Designing a minibinder for a Micromonospora N-acetyltransferase

The target is an N-acetyltransferase from Micromonospora, or possibly one domain of it. Its site combines a largely hydrophobic helical patch, a proline-rich loop and a flank bearing several arginines.

Target sequence: MNNSLPVERARWCDIADIAELVADSLARDPIGAWLVPDERCRRDVLTTVARIWTEHALLFGEAYLLNDRSAAAVWFHRNGPIPPPTGYGERLAVACGDHLDRFIQLNDVLGTHRPAGPHNHLAFFAVTPSPRPISRAATLLASSNAWMDRGLLPAYTEATTTADRDLYVRHGYVSHEPFTLPDGTTAYPMWRNPGRRRPRYRSASSDTTPACQ

Starting binder, 94 residues: GIVEYALEEIEMLNKSGGDEAYYFQARVTVIALEEIADEKEAKEFLKKAKKIYGGKFEKDYFLAKARLVYRFPIFDLDEEEIEKELKKLEKLLD

Computed backbone of the complex, before any changes:
Amino acid sequence: MNNSLPVERARWCDIADIAELVADSLARDPIGAWLVPDERCRRDVLTTVARIWTEHALLFGEAYLLNDRSAAAVWFHRNGPIPPPTGYGERLAVACGDHLDRFIQLNDVLGTHRPAGPHNHLAFFAVTPSPRPISRAATLLASSNAWMDRGLLPAYTEATTTADRDLYVRHGYVSHEPFTLPDGTTAYPMWRNPGRRRPRYRSASSDTTPACQ
Amino acid sequence: GIVEYALEEIEMLNKSGGDEAYYFQARVTVIALEEIADEKEAKEFLKKAKKIYGGKFEKDYFLAKARLVYRFPIFDLDEEEIEKELKKLEKLLD
């Protein structure tokens, strides 16, 4: 009998499917259109980027898929320096020429606001637009958080919609002071302490709305 | 594939130095090894990786870092299972 969580840990052979899920999700977001304004190559460029980072995450983190492959989460274990992906600039330039600068700009902004201390970083979280995307998102997030908690590091992610922020809050994340992405999108830093029980606001001392800074 | 990618990342980490970079070099080595089924291929990969580590490679230090890697949730191993994996890894290094 399977004693693992309802999601499966990704292996190298799963990277293509994860990259497609992540690229499709990014393509539906305003940031995806900002990163690759030319609609004709947008999907291909985003798939290339998602593949590069998913490959990297399998070495410096973990990735997870639902059993039906309708959702994926890509995590990095940031408990030390992570080198840049091999050949990132060249691979991206080959895919679509001039888009590299926008990806660098976004990465720089996210890096400026990323925590300095050790943490597990949920870098990509993608769910197909199916009849029950919230239920699938909740299943994947709960399972991957349980696995990350065993490492005893806090979890960090960026929510780019209030709906995503609210989902993370329901799963024990606390929203911190927002910042602005290059396309104008508001990003919410989201933090979760490791544990089996969802922490109340800022710790067990409050049952009110999490503080924003 | 993963073997070539891993070797390149291990080499990149030489530029960083320090205990954290060595930990990631050990992690990348162990993770890539998990994708190699054939023992002969695993030994060839480790031979190439050791060349890249160069003078930094020390067997007991590497195995100490590999122990930390095996404790990560990705492996889902208890302490007895970790010891078995470390013994297998040690034999591959010989």

All structures and binding effects described here are computed rather than measured. Each variant is made from and compared with the baseline, the best design so far.

In what direction, if any, would F24L move binding to the target?

Prediction: Upward. On the binder's second helix, Phe24 lies against the target's Phe60, Asn79 and Gly80. Leucine retains only Phe60, which suggests that fit matters more here than reach. F24L enters the baseline.

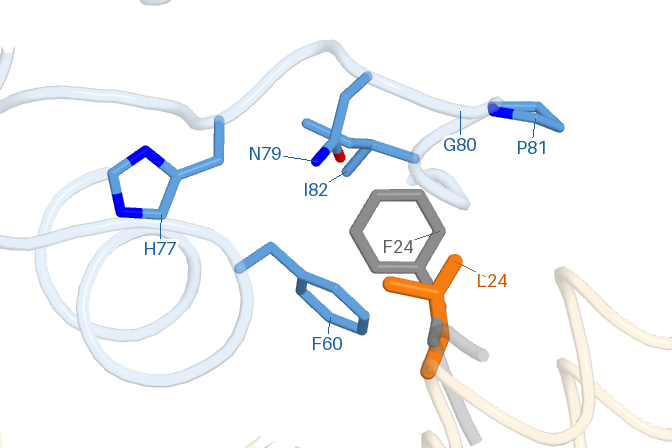
F24L beside target Phe60, Asn79 and Gly80, with the old side chain gray, the new one orange and target residues blue. The close-ups each come from a single predicted structure, whose polar contacts are dashed; a bond that most other predictions lack is treated as absent in the text.

Does E20N bring about stronger binding than that of the baseline?

Prediction: No; binding is about the same. Glutamate and asparagine on the second helix both just graze the target's Gly80 and Pro81, so the charge probably contributes little. The binder keeps Glu20.

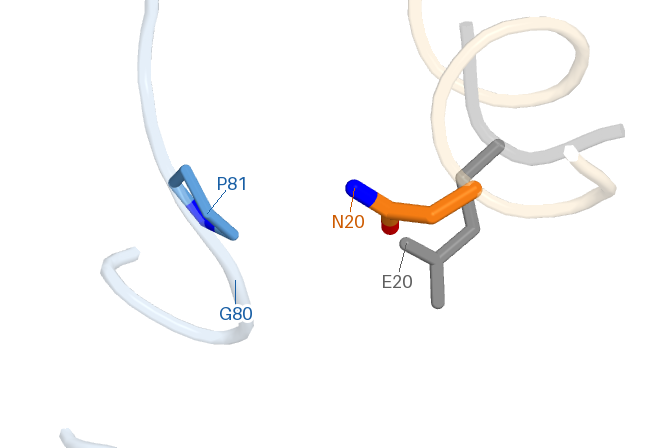
E20N beside target Gly80 and Pro81.

Compare the L24Y variant with the baseline: which binds more tightly?

Prediction: The baseline does. Tyrosine still meets the target's Phe60 and adds hydrogen bonds to the backbone of its His77, Asn79 and Gly80. Yet both aromatic residues fare worse than leucine, perhaps because a rigid ring is awkward to accommodate here.

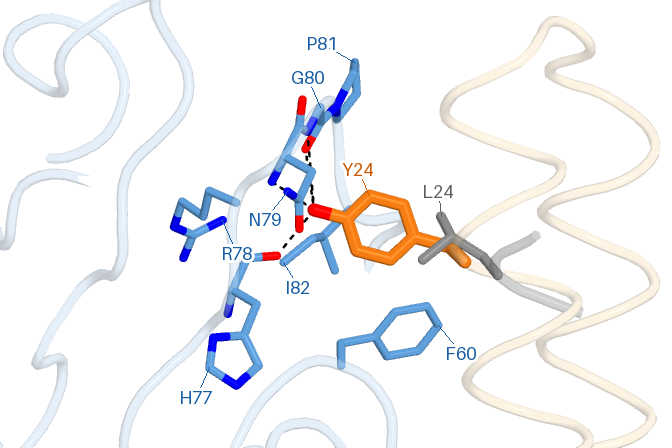
L24Y beside target Phe60, His77, Asn79 and Gly80.

Does A6I weaken binding?

Prediction: Yes, greatly. Ala6, on the binder's first helix, only brushes the target's Leu59, whereas isoleucine presses against it. The branched side chain probably crowds a space suited to a methyl group.

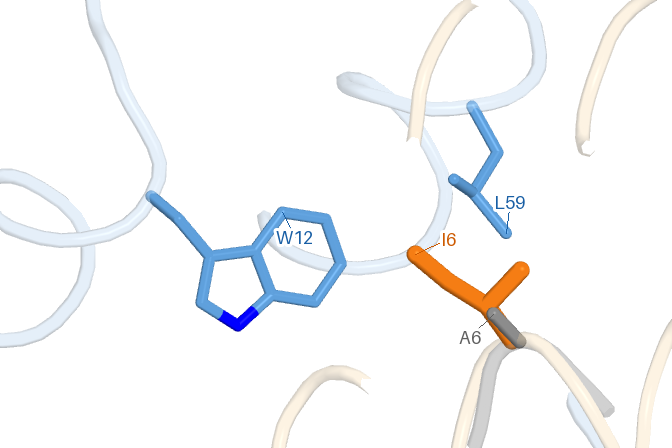
A6I beside target Trp12 and Leu59.

Which way, if any, would L13W move binding?

Prediction: Sharply downward. Leu13, on the binder's first helix, spans the target's Phe60 and Pro83. Tryptophan keeps only Pro83, and binder Arg27 loses its hydrogen bond to the backbone of target Gly61. The large ring seems unable to sit where leucine does.

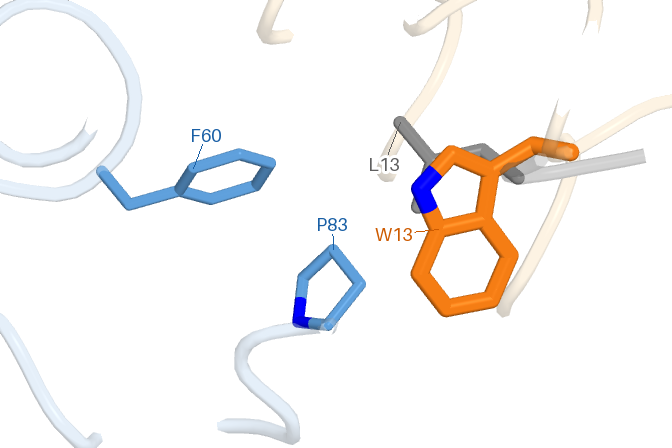
L13W beside target Phe60 and Pro83.

Does I74D give stronger binding than the baseline?

Prediction: No, binding weakens greatly. From a binder loop, Ile74 rests against the target's Arg9 and Glu62. Aspartate leaves both, the binder shifts, and its Phe72 and Pro73 lose contacts. Charged side chains have carbon stems that isoleucine can cover, while aspartate covers them poorly and may be repelled by target Glu62.

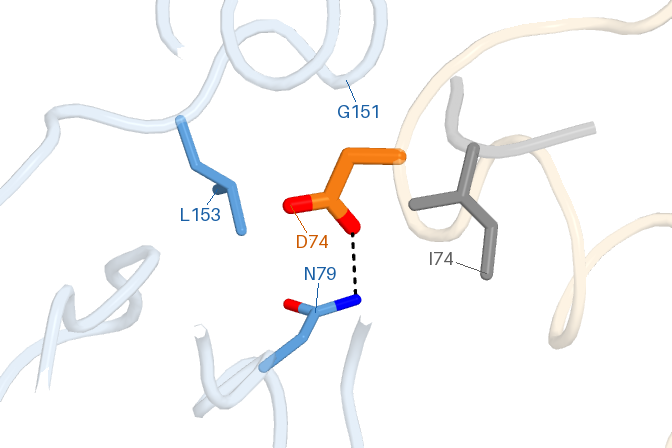
I74D near target Asn79, Gly151 and Leu153, with the old binder overlaid on the new pose.

Which binds more tightly, the L13V+L24F variant or the baseline?

Prediction: The baseline. Binder Val13 touches the target's Phe60 but no longer reaches its Pro83, while binder Phe24 keeps Phe60 and adds target Pro81. Restoring phenylalanine undoes an earlier gain and could explain the decline, so valine's own effect is unknown.

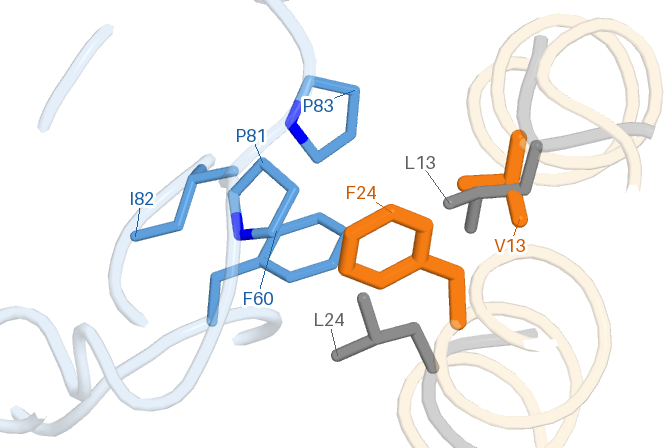
L13V+L24F beside target Phe60, Pro81 and Pro83.

Does L13K weaken binding?

Prediction: Yes, by a wide margin. Lysine keeps the target's Pro83 but loses its Phe60. The binder shifts, and its Glu9 and Leu24 also part from that ring. Like tryptophan, lysine apparently cannot replace leucine's compact hydrophobic bridge.

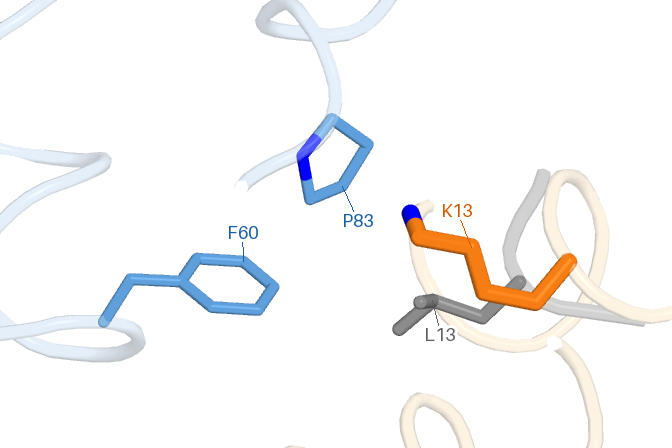
L13K beside target Phe60 and Pro83.

In what direction, if any, would V28L move binding?

Prediction: Steeply downward. Val28, on the binder's second helix, nestles against the target's Leu59 and Phe60. Leucine holds only Leu59, the binder moves, and its Arg27 loses a hydrogen bond to that residue's backbone. Even one extra carbon, with different branching, seems to spoil the fit.

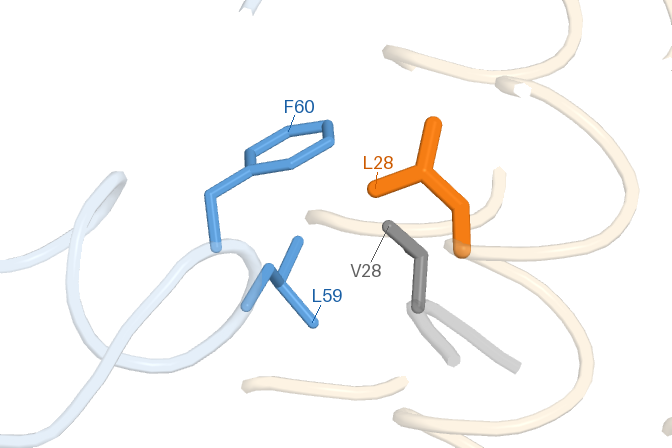
V28L beside target Leu59 and Phe60.

Does E9Q+E20Y bring about stronger binding than that of the baseline?

Prediction: Yes, stronger binding results. On the binder's first helix, Gln9 stays against the target's Leu59 and Phe60 and trades glutamate's hydrogen bonds with target Thr86 for one to the backbone of target Pro84. Binder Tyr20 lies on the target's Gly80 and Pro81, which glutamate only grazes, and hydrogen-bonds to the Pro81 backbone. An amide can donate to backbone carbonyls and aromatic rings suit proline, so either substitution could be responsible. Both join the baseline.

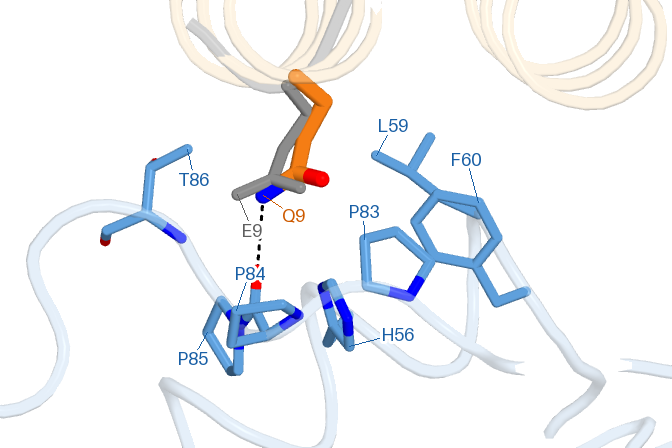
E9Q beside target Leu59, Phe60, Pro84 and Thr86.

Compare the V28W variant with the baseline: which binds more tightly?

Prediction: The baseline, by far. Tryptophan keeps the target's Leu59 but exchanges its Phe60 for its Trp12, and the binder docks differently. Both larger replacements for valine thus point to limited room.

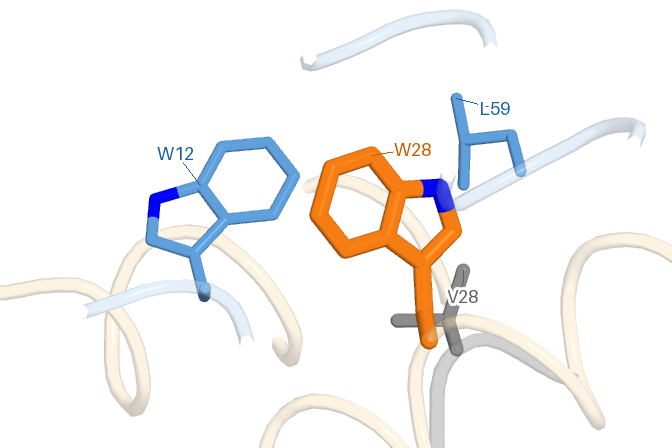
V28W near target Trp12 and Leu59, with the old binder overlaid on the new pose.

Does D38S weaken binding?

Prediction: No, binding looks unaffected. Neither aspartate nor serine in this binder loop makes lasting contact with the target. The baseline keeps Asp38.

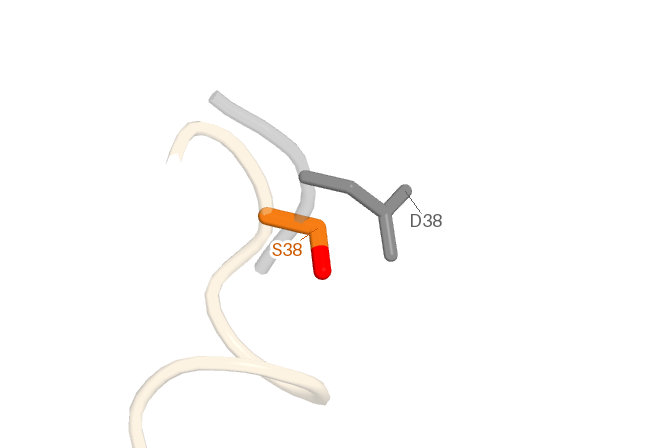
D38S, with no target residue near enough to draw.

Which way, if any, would E35W move binding?

Prediction: Neither way; it roughly stays put. Glu35, on the binder's second helix, forms a salt bridge with target Arg11 and a hydrogen bond to the backbone of target Trp12. Tryptophan instead lies against the target's Arg9 and Arg11, which may offset the lost polar bonds. The binder keeps Glu35.

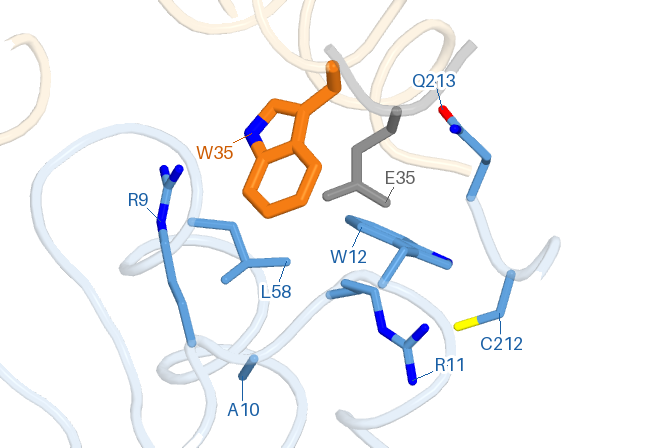
E35W beside target Arg9, Arg11 and Trp12.

Does D38M give stronger binding than the baseline?

Prediction: No, binding weakens. Like aspartate, methionine has no lasting target contact. Contacts around target Thr86 rearrange, but they do so with E35W too, without penalty, so they do not explain this result.

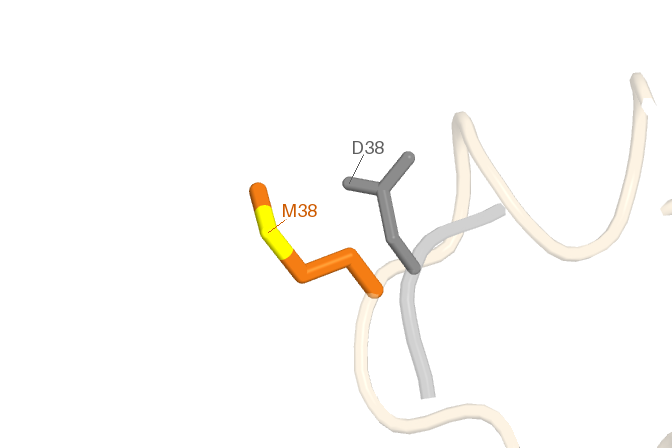
D38M, with no target residue near enough to draw.

Which binds more tightly, the S16M variant or the baseline?

Prediction: The S16M variant. Ser16, on the binder's first helix, has no stable partner on the target, whereas methionine reaches the target's Pro81 and Pro83. Its long, flexible side chain probably helps by covering these nonpolar rings. S16M is carried forward.

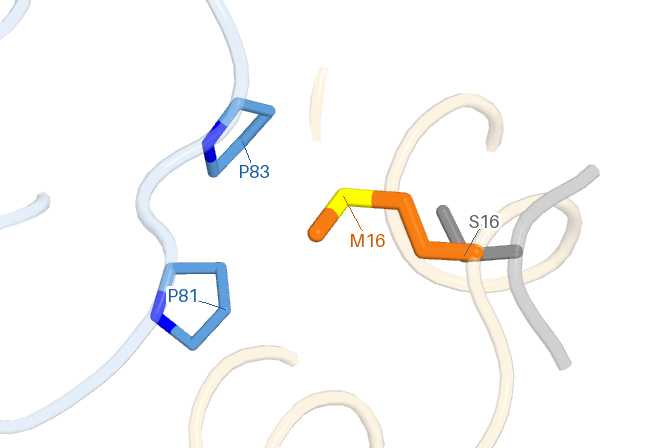
S16M beside target Pro81 and Pro83.

Does D76I weaken binding?

Prediction: Yes, it does. Asp76, in a binder loop, rests on target Trp147 and forms a salt bridge with target Arg150. Isoleucine touches target Leu152 instead, the binder shifts, and its Phe72 and Ile74 lose contacts. The charge pair likely helps hold this loop in place, and the binder keeps Asp76.

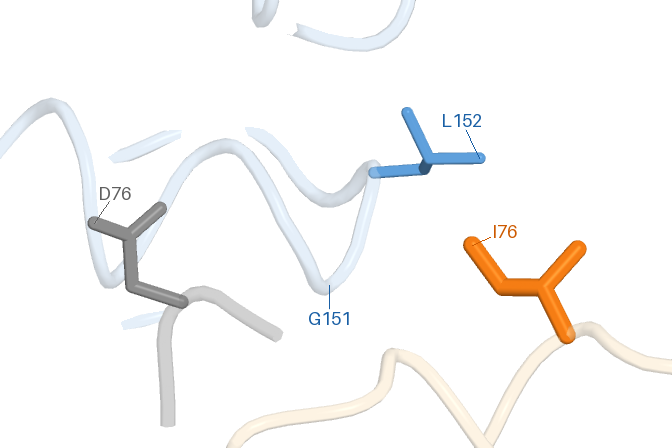
D76I near target Gly151 and Leu152, with the old binder overlaid on the new pose.

The best design overall carries E9Q+S16M+E20Y+F24L. It is predicted to bind far better than the start, and its interface is modelled with confidence.

Final sequence: GIVEYALEQIEMLNKMGGDYAYYLQARVTVIALEEIADEKEAKEFLKKAKKIYGGKFEKDYFLAKARLVYRFPIFDLDEEEIEKELKKLEKLLD

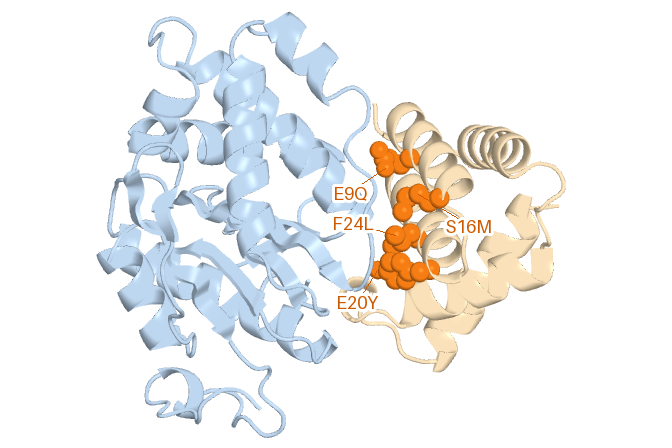
The final complex, with the target pale blue, the binder pale orange and the substituted side chains as orange spheres.

The predictions favor a binder that fits compact aliphatic side chains around the target's Leu59 and Phe60: leucine at binder positions 13 and 24, valine at 28 and a small alanine at 6. The binder's Ile2, Tyr5 and Ile31 add packing and its Arg27 bonds to the target backbone, though no variant tests these.

Along the target's proline-rich loop, they favor methionine at binder position 16 and, tested only together, glutamine at 9 and tyrosine at 20. On the arginine-bearing flank, they favor the binder's hydrophobic Ile74 and acidic Asp76, while position 35 accepts glutamate or tryptophan.

They argue against extra bulk at binder positions 6 and 28, tryptophan or lysine at 13, aromatic rings at 24, an acid at 74, isoleucine at 76 and, for unclear reasons, methionine at 38. Added contact appears most useful at the edge of the interface, where it leaves the close fit around the target's Leu59 and Phe60 intact.